How can a small protein cover exposed aromatic rings while also satisfying the polar and charged groups around them? This site on bacterial ribonuclease H, an enzyme that cleaves the RNA of RNA–DNA hybrids, poses that problem: tryptophans, a tyrosine and a leucine lie among asparagines and lysines.

Target sequence: MKTICLFSDGSCLGNPGPGGWAYILEYGNFKKSASGSQKLTTNNQMEIKAVIEGLKALKEPCIVNLYTDSSYVANAINLWLENWIKKGFKNVKNVELWKELCTLLSVHKVSANWVKAHNGHPQNEECDTLARNEAMKVKE

Starting minibinder, 74 residues: EILSVIFRLGGRGVTFSVPADDDARMRERLVRQVQRKFGLDPDDEDMRAAAEQMADEILAALKEAVAEAGRIKQ

In silico complex, binder last:
């Protein structure tokens, strides 16, 4: 299996409000980025969506090192989702997004690495810029 | 009196401890412990819900442990 770095970020102008997501995939010297917008969403939904879209872009099962500044997403992937699945997502927010992510996590081996925002992580800073720009596109 | 339970998380046992109190007070203390442990913002609705969900499970495990101890003494 290939080992891939995935960098992700979400942004929202208001919570709820116009939002954007972005990811960067890196493998050796190969780099791919993408972004998108959603007119009415939340910051946490865009953080989850960014990871979903990054994983969906993979064409085969991979080992994935995810870098996110969302403690919500990082903890869910590394620790919480096992329990949430066992309890049928009872009393859990954003269930439909988490279920979609779980399908992708069954294909890929994902480890989340939390990174502090604005702390010298250039790929995450690029994702932040892309996601913010996407949110601005749908503001009106 | 301090009540303790080993809670299974990510394949590992984590010990949570609270002073014995009514359920609401113990739950509140567990929510704050979870928020601190995982860096969860209490003002973020989704993060708060995640912390509350986890605290409810820990509290249930704690109460079951207390009940089991009572059955053993009888």
């Amino acid at each position: 299996m290939k080992t891939i770095c995935l960098f992700s970020d979400g942004s929202c102008l208001g919570n709820p409000g116009p939002g954007g997501w972005a990811y960067i995939l890196e493998y050796g010297n190969f780099k791919k980025s993408a972004s998108g917008s959603q007119k009415l969403t939340t910051n946490n939904q865009m953080e989850i969506k960014a990871v979903i879209e990054g994983l969906k872009a993979l064409k085969e099962p991979c080992i994935v090192n995810l870098y996110t500044d969302s403690s919500y997403v990082a903890n869910a992937i590394n620790l919480w989702l096992e329990n949430w699945i066992k309890k049928g997502f009872k009393n859990v927010k954003n269930v439909e997004l988490w279920k979609e992510l779980c399908t992708l996590l069954s294909v890929h081996k994902v480890s989340a690495n939390w990174v502090k925002a604005h702390n010298g992580h250039p790929q995450n800073e690029e994702c932040d810029t892309l996601a913010r720009n996407e949110a601005m596109k749908v503001k009106e | 009196e301090i009540l303790s339970v080993i809670f299974r998380l990510g394949g590992r046992g984590v010990t949570f401890s609270v002073p014995a109190d009514d359920d609401a007070r113990m739950r509140e203390r567990l929510v704050r412990q979870v928020q601190r442990k995982f860096g969860l913002d209490p003002d973020d609705e989704d993060m708060r819900a995640a912390a509350e969900q986890m605290a409810d499970e820990i509290l249930a495990a704690l109460k079951e442990a207390v009940a089991e101890a009572g059955r053993i003494k009888q």

All structures and binding effects described here are computed rather than measured.

In the starting model, the binder's Phe38 in helix 1, Leu40 in the following loop, and Met47, Ala50 and Met54 in helix 2 cover a patch formed by target Tyr72, Leu79, Trp80 and Trp84. Binder Asp44, Glu45 and Asp46 make polar contacts alongside. Each design modifies the parent sequence, meaning the best one so far.

## Design 1

What does p.Val14Phe/p.Gly39His/p.Met54Gln do to the starting binder?

It is predicted to boost binding and becomes the parent sequence. In the binder's loop, His39 keeps glycine's backbone hydrogen bond to target Ser71 and adds a ring that rests against target Trp114. Gln54 only grazes target Trp80, where methionine packs, and position 14 in strand 2 has no lasting contact before or after. Binder Phe38 and Gln53 lose their contacts with target Trp80 and Trp84, respectively. The new packing may outweigh these losses, although no change is tested alone.

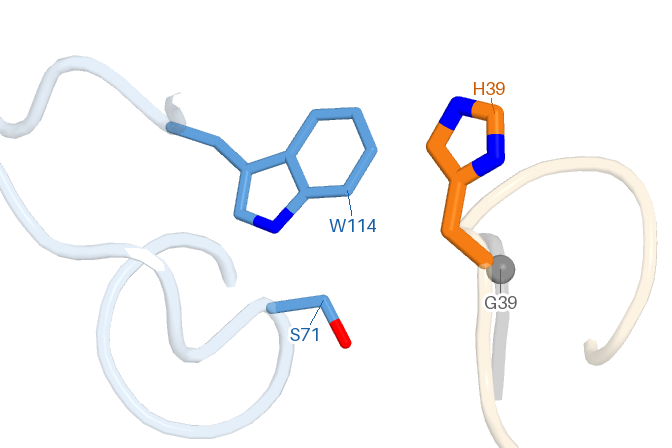
The p.Gly39His change beside target Ser71 and Trp114, with the old residue gray, the new one orange and target residues blue. These views use one predicted model apiece and draw its polar contacts as dashes; the text goes by what most predictions agree on, which may be fewer bonds.

## Design 2

How does helix 2 respond to p.Gln54Met/p.Ala60Pro?

Predicted binding is essentially unchanged, so the parent sequence stays. Met54 regains packing against target Trp80, and binder Gln53 and Glu57 gain hydrogen bonds to target Trp84 and Asn83. Position 60 makes no steady contact, but proline tends to disrupt helices and may cancel those gains.

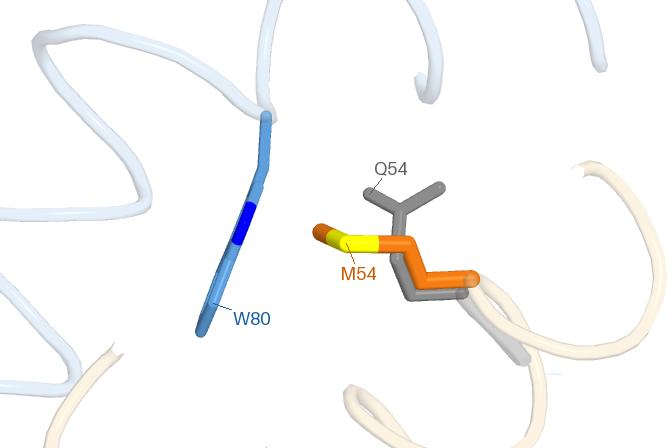
The p.Gln54Met change beside target Trp80.

## Design 3

What follows from p.His39Gly/p.Ala50Phe?

The pair is predicted to diminish binding greatly and is dropped. No reliable complex emerges, so any explanation rests on the old contacts. Glycine removes the side chain that meets target Trp114, and phenylalanine probably overfills the space where the small Ala50 sits against target Trp80.

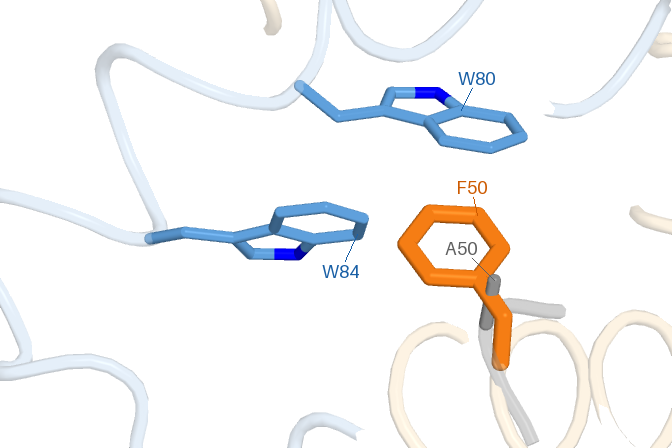
The p.Ala50Phe change with target Trp80 and Trp84.

## Design 4

How does p.His39Val/p.Asp46Val/p.Gln53Met fare?

Modelled binding diminishes sharply, and the parent sequence is kept. The binder cannot be placed with confidence. In the parent sequence, Asp46 in helix 2 hydrogen-bonds to target Asn44 and Asn94, and Gln53 to the backbone of target Lys90. Nonpolar side chains cannot replace those bonds, a likely cost on top of losing the His39 ring.

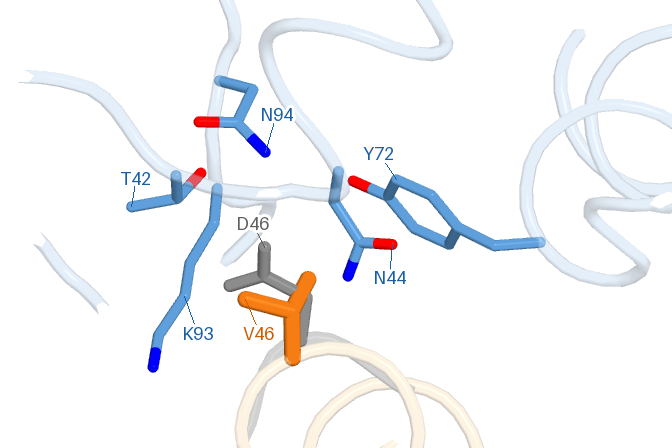
The p.Asp46Val change among target Asn44, Tyr72, Lys93 and Asn94.

## Design 5

What is the effect of p.His39Met/p.Glu45Asp?

Computed binding stays about level, and neither change is kept. Like histidine, Met39 bonds through the backbone to target Ser71 and lies against target Trp114, suggesting that a ring is optional here. The shorter Asp45 loses the salt bridge to target Lys93, while binder Asp46 gains packing against that lysine.

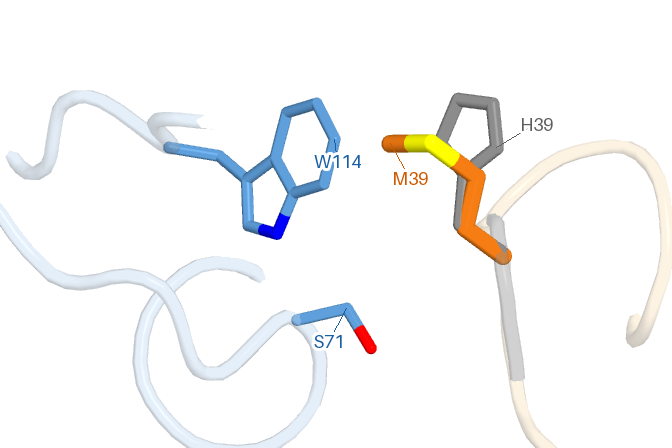
The p.His39Met change near target Ser71 and Trp114.

## Design 6

Where does p.Met47Gln/p.Glu57Asp lead?

These helix 2 changes are predicted to boost binding, and both are carried forward. Gln47 lies against target Tyr72 as methionine does. Asp57 keeps the salt bridge to target Lys87 without glutamate's packing. Binder Asp46 trades packing on target Asn44 for Lys93, and binder Gln53 now touches target Asn91. A shorter acid may fit better, but the contacts offer no clear explanation.

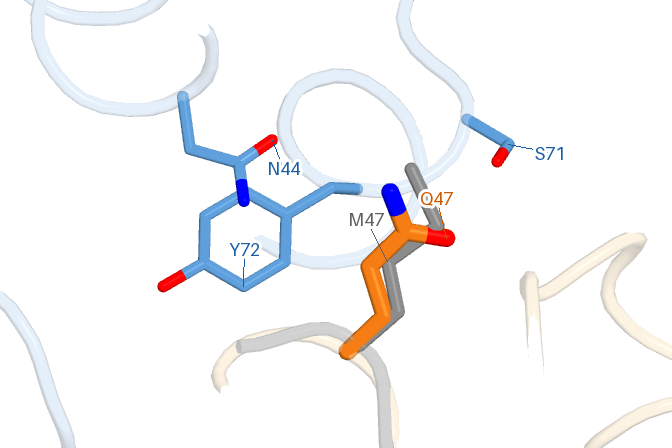
The p.Met47Gln change with target Asn44, Ser71 and Tyr72.

## Design 7

What happens when p.Phe38Tyr/p.Ala50Ser adds two hydroxyl groups?

Predicted binding is greatly diminished, and the design is set aside. Tyr38 retains phenylalanine's contacts with target Asn75 and Leu79 and also reaches target Trp80, which Ser50 still touches. The contacts alone do not explain the loss. One possibility is that the hydroxyls give up water without finding good partners on this largely nonpolar patch.

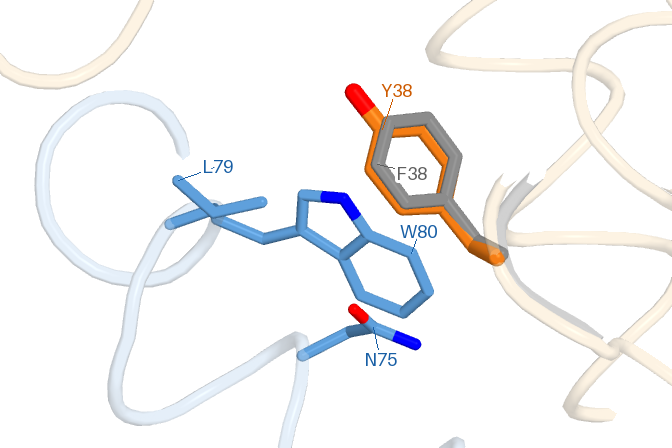
The p.Phe38Tyr change beside target Asn75, Leu79 and Trp80.

## Design 8

How does the loop respond to p.Leu40Met/p.Asp44Leu?

The changes are predicted to diminish binding severely and are discarded. The modelled placement is unreliable. Leucine cannot reproduce the side-chain hydrogen bonding of binder Asp44 to target Asn44, and methionine may fit target Trp80 less well than the branched Leu40.

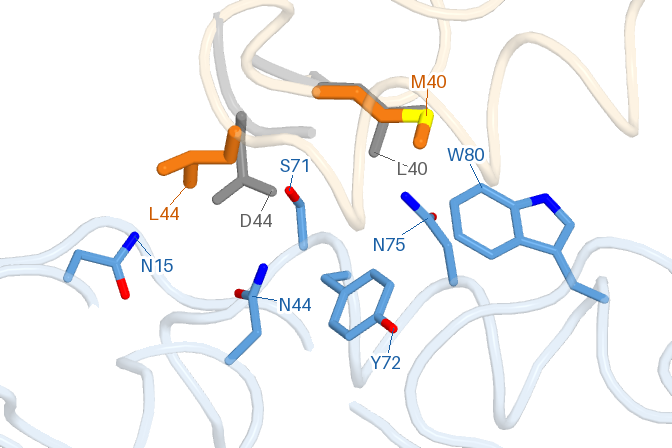
The p.Leu40Met/p.Asp44Leu changes with target residues including Asn44, Tyr72 and Trp80.

## Design 9

What comes of exchanging nonpolar side chains in p.Phe38Met/p.Leu40Val?

Computed binding diminishes steeply, so the parent sequence stands. No dependable bound arrangement is found. Phe38 ordinarily covers target Asn75 and Leu79, and Leu40 meets target Trp80. Removing a ring and shortening its neighbor may leave gaps, which suggests that shape matters as well as hydrophobicity.

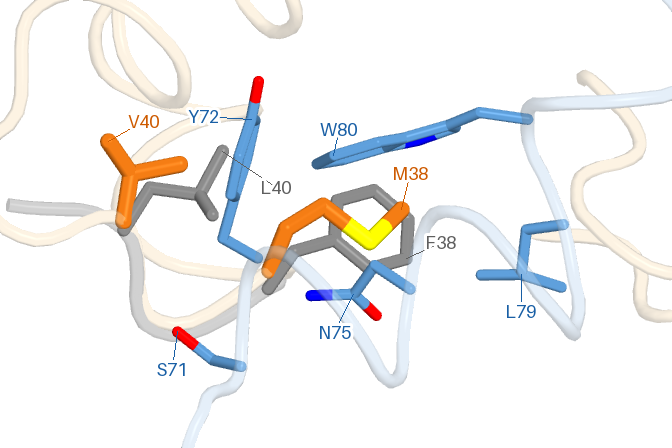
The p.Phe38Met/p.Leu40Val variant laid onto the earlier design's pose, near target Asn75, Leu79 and Trp80.

## Design 10

How does p.Gln47Met/p.Ile72Val compare with the parent sequence?

It is predicted to boost binding and takes over as the parent sequence. Met47 keeps the contact with target Tyr72, and binder Asp46 recovers its packing against target Asn44. Binder position 72, far along helix 2, has no steady contact with either side chain. Methionine may suit the aromatic ring better, but each residue at 47 appears in an improved design, always with a second change.

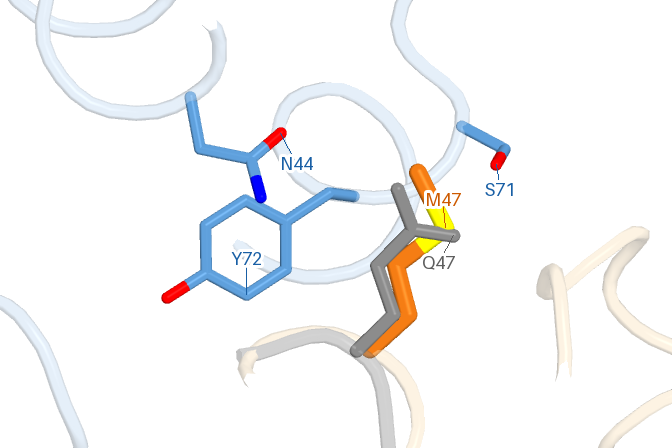
The p.Gln47Met change with target Asn44, Ser71 and Tyr72.

## Design 11

What does the conservative pair p.Leu9Ile/p.Asp57Glu do?

It is predicted to diminish binding and is not adopted. Position 9 in strand 1 still touches target Leu79, and Glu57 preserves the hydrogen bond to target Asn83 and salt bridge to target Lys87, so the contacts leave the loss unexplained. A preference for the shorter acid would agree with design 6, though isoleucine could also be responsible.

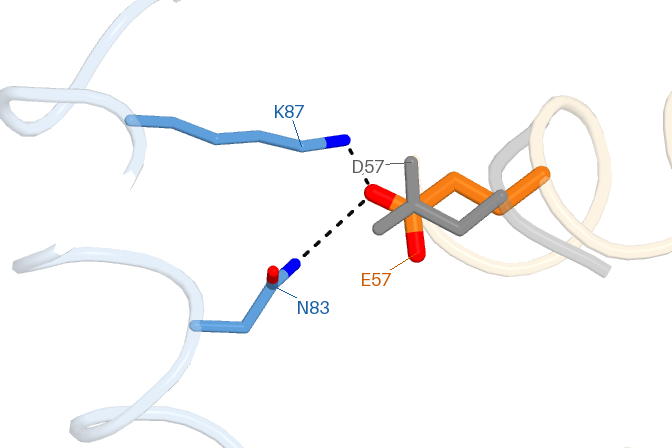
The p.Asp57Glu change beside target Asn83 and Lys87.

## Design 12

How do the larger side chains of p.Leu9Phe/p.Gln53Arg fare?

They greatly diminish predicted binding and are left behind. Phe9 meets target Leu79 as leucine does. Arg53 keeps the hydrogen bond to the backbone of target Lys90 and adds packing against target Val92, but brings a positive charge close to target Lys87. Repulsion is a plausible cause, perhaps compounded by the bulk of Phe9.

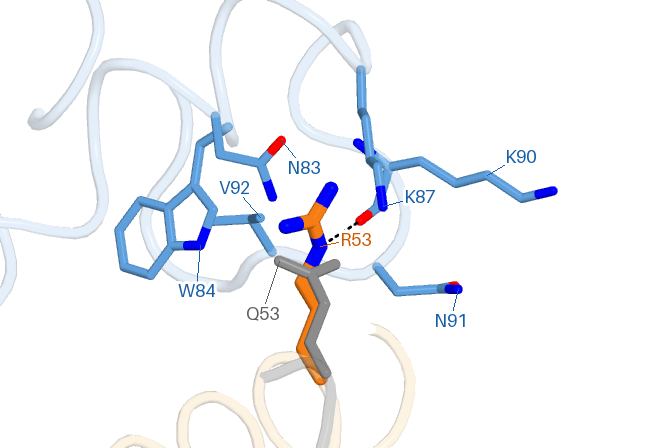
The p.Gln53Arg change among target Trp84, Lys87, Lys90 and Val92.

## Design 13

What happens when p.Asp46Leu/p.Asp57Gln neutralizes two acids?

Binding is predicted to diminish drastically, and the parent sequence is retained. There is no trustworthy model of the complex. Leu46 cannot supply aspartate's hydrogen bonds to target Asn44 and Asn94, and Gln57 cannot form a salt bridge with target Lys87. Either loss could contribute.

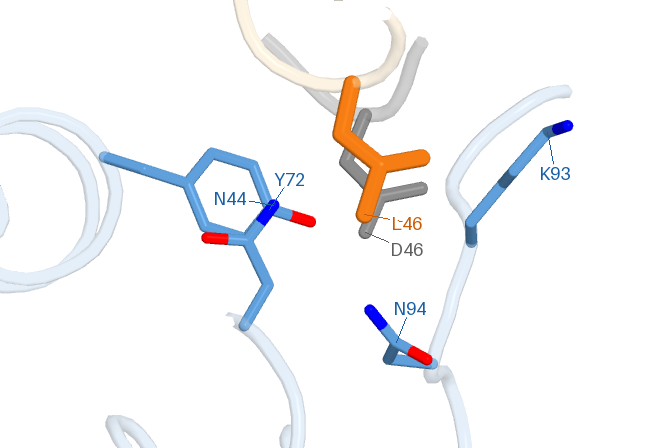
The p.Asp46Leu change with target Asn44, Tyr72, Lys93 and Asn94.

## Design 14

What is the result of p.Met47Val/p.Asp57Ile?

Modelled binding is heavily diminished, so both changes are dropped. The binder's position becomes uncertain. Valine may be too short to reach target Tyr72, and isoleucine lacks the carboxylate that pairs with target Asn83 and Lys87. Both also branch close to the backbone, which could destabilize helix 2.

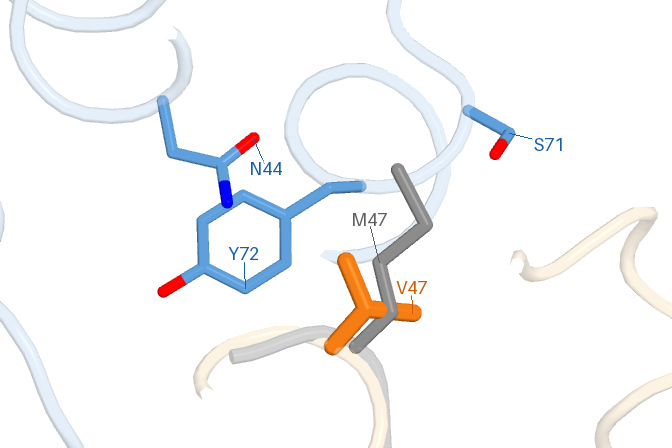
The p.Met47Val change near target Asn44, Ser71 and Tyr72.

## Design 15

How do the two leucines of p.Phe38Leu/p.Asp46Leu perform?

They are predicted to diminish binding greatly and are not kept. Leu38 preserves the contacts with target Asn75 and Leu79 and adds target Trp80. Leu46 still lies against target Asn44, Tyr72 and Lys93, but the hydrogen bonds to target Asn44 and Asn94 are gone. Packing seems a poor substitute for them, although losing the Phe38 ring may also count.

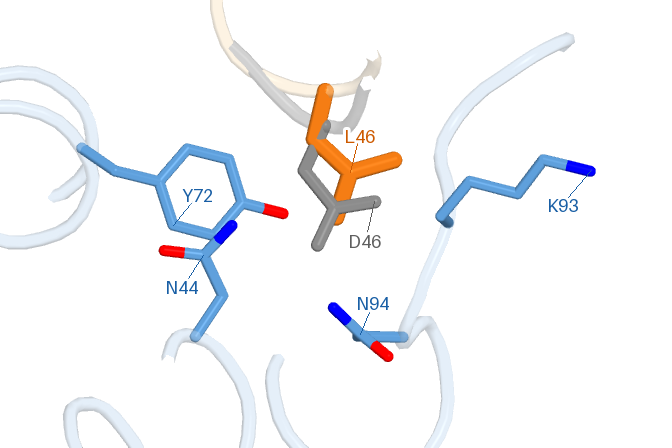
The p.Asp46Leu change amid target Asn44, Tyr72, Lys93 and Asn94.

## Design 16

What does trimming side chains with p.Asp46Ala/p.Ala55Gly do?

Computed binding diminishes sharply, leaving the parent sequence in place. Ala46 touches target Tyr72 and Lys93 but loses both asparagine partners, again pointing to the value of those hydrogen bonds. Position 55 has no regular target contact, yet glycine there may loosen helix 2.

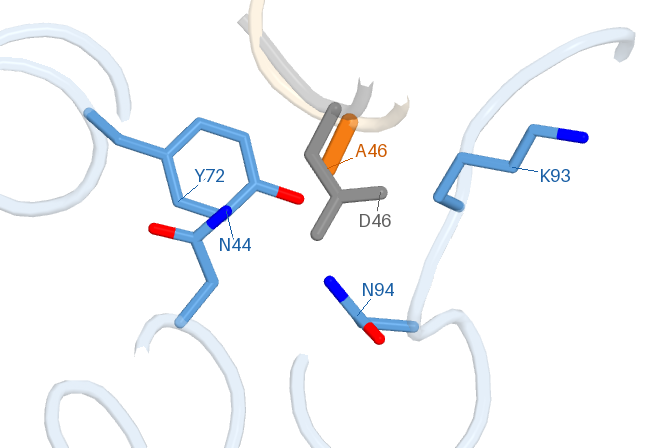
The p.Asp46Ala change with target Asn44, Tyr72, Lys93 and Asn94.

## Design 17

What follows from p.Leu9Met/p.Gln53Ser?

The pair is predicted to boost binding and is adopted. Met9 maintains the contact with target Leu79. Ser53 hydrogen-bonds to target Trp84 in place of glutamine's bond to the backbone of target Lys90, while binder Phe38 and Gln54 both gain packing against target Trp80. The small serine may let the helices settle closer, though Met9 could share the credit.

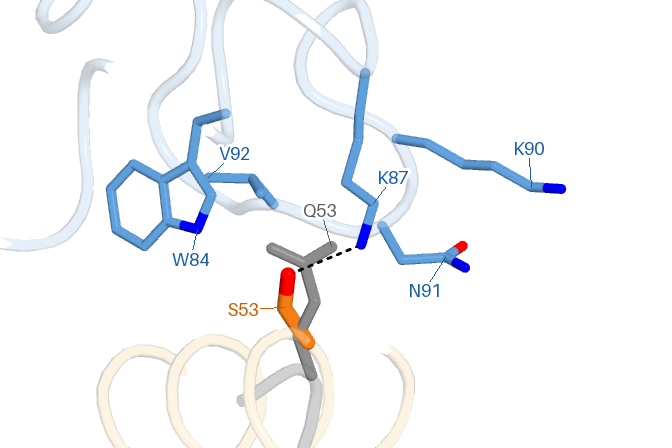
The p.Gln53Ser change near target Trp84, Lys87 and Lys90.

## What this target wants from a binder

Design 17 is the best overall, and its accumulated changes are predicted to boost binding greatly over the start, with a confidently modelled interface. It carries p.Leu9Met/p.Val14Phe/p.Gly39His/p.Gln53Ser/p.Met54Gln/p.Glu57Asp/p.Ile72Val.

Its sequence: EILSVIFRMGGRGFTFSVPADDDARMRERLVRQVQRKFHLDPDDEDMRAAAESQADDILAALKEAVAEAGRVKQ

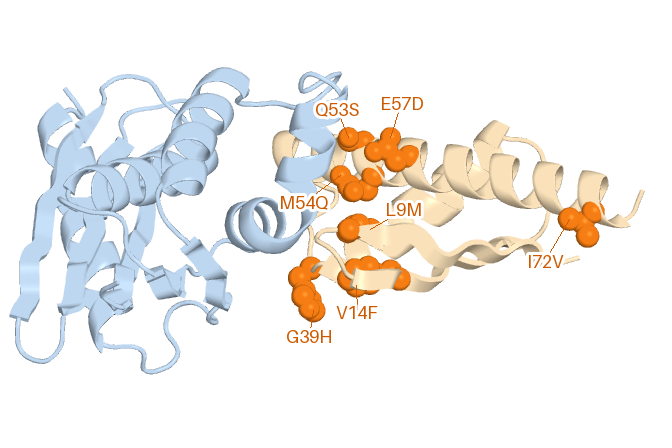
The whole final complex, with the target pale blue, the binder pale orange and side chains that differ from the start as orange spheres.

The predictions favor a closely fitted nonpolar center, although every design combines changes, so preferences at single positions remain inferences. Binder Phe38, Leu40 and a small Ala50 cover target Trp80, binder Met9 and Phe14 meet target Leu79, and binder Met47 lies against target Tyr72. At binder position 39, either histidine or methionine reaches target Trp114.

Around that center, the predictions favor short polar side chains. Binder Asp46, bonded to target Asn44 and Asn94, has the most support, since every design that replaces it fares far worse. Binder Asp44 also bonds to target Asn44, Ser53 to target Trp84, and Asp57 to target Asn83 and Lys87. The salt bridge from binder Glu45 appears more dispensable.

On the binder, the predictions argue against nonpolar replacements at 44, 46 and 57, a positive charge at 53, a bulky or polar residue at 50, and reshaping Phe38 or Leu40.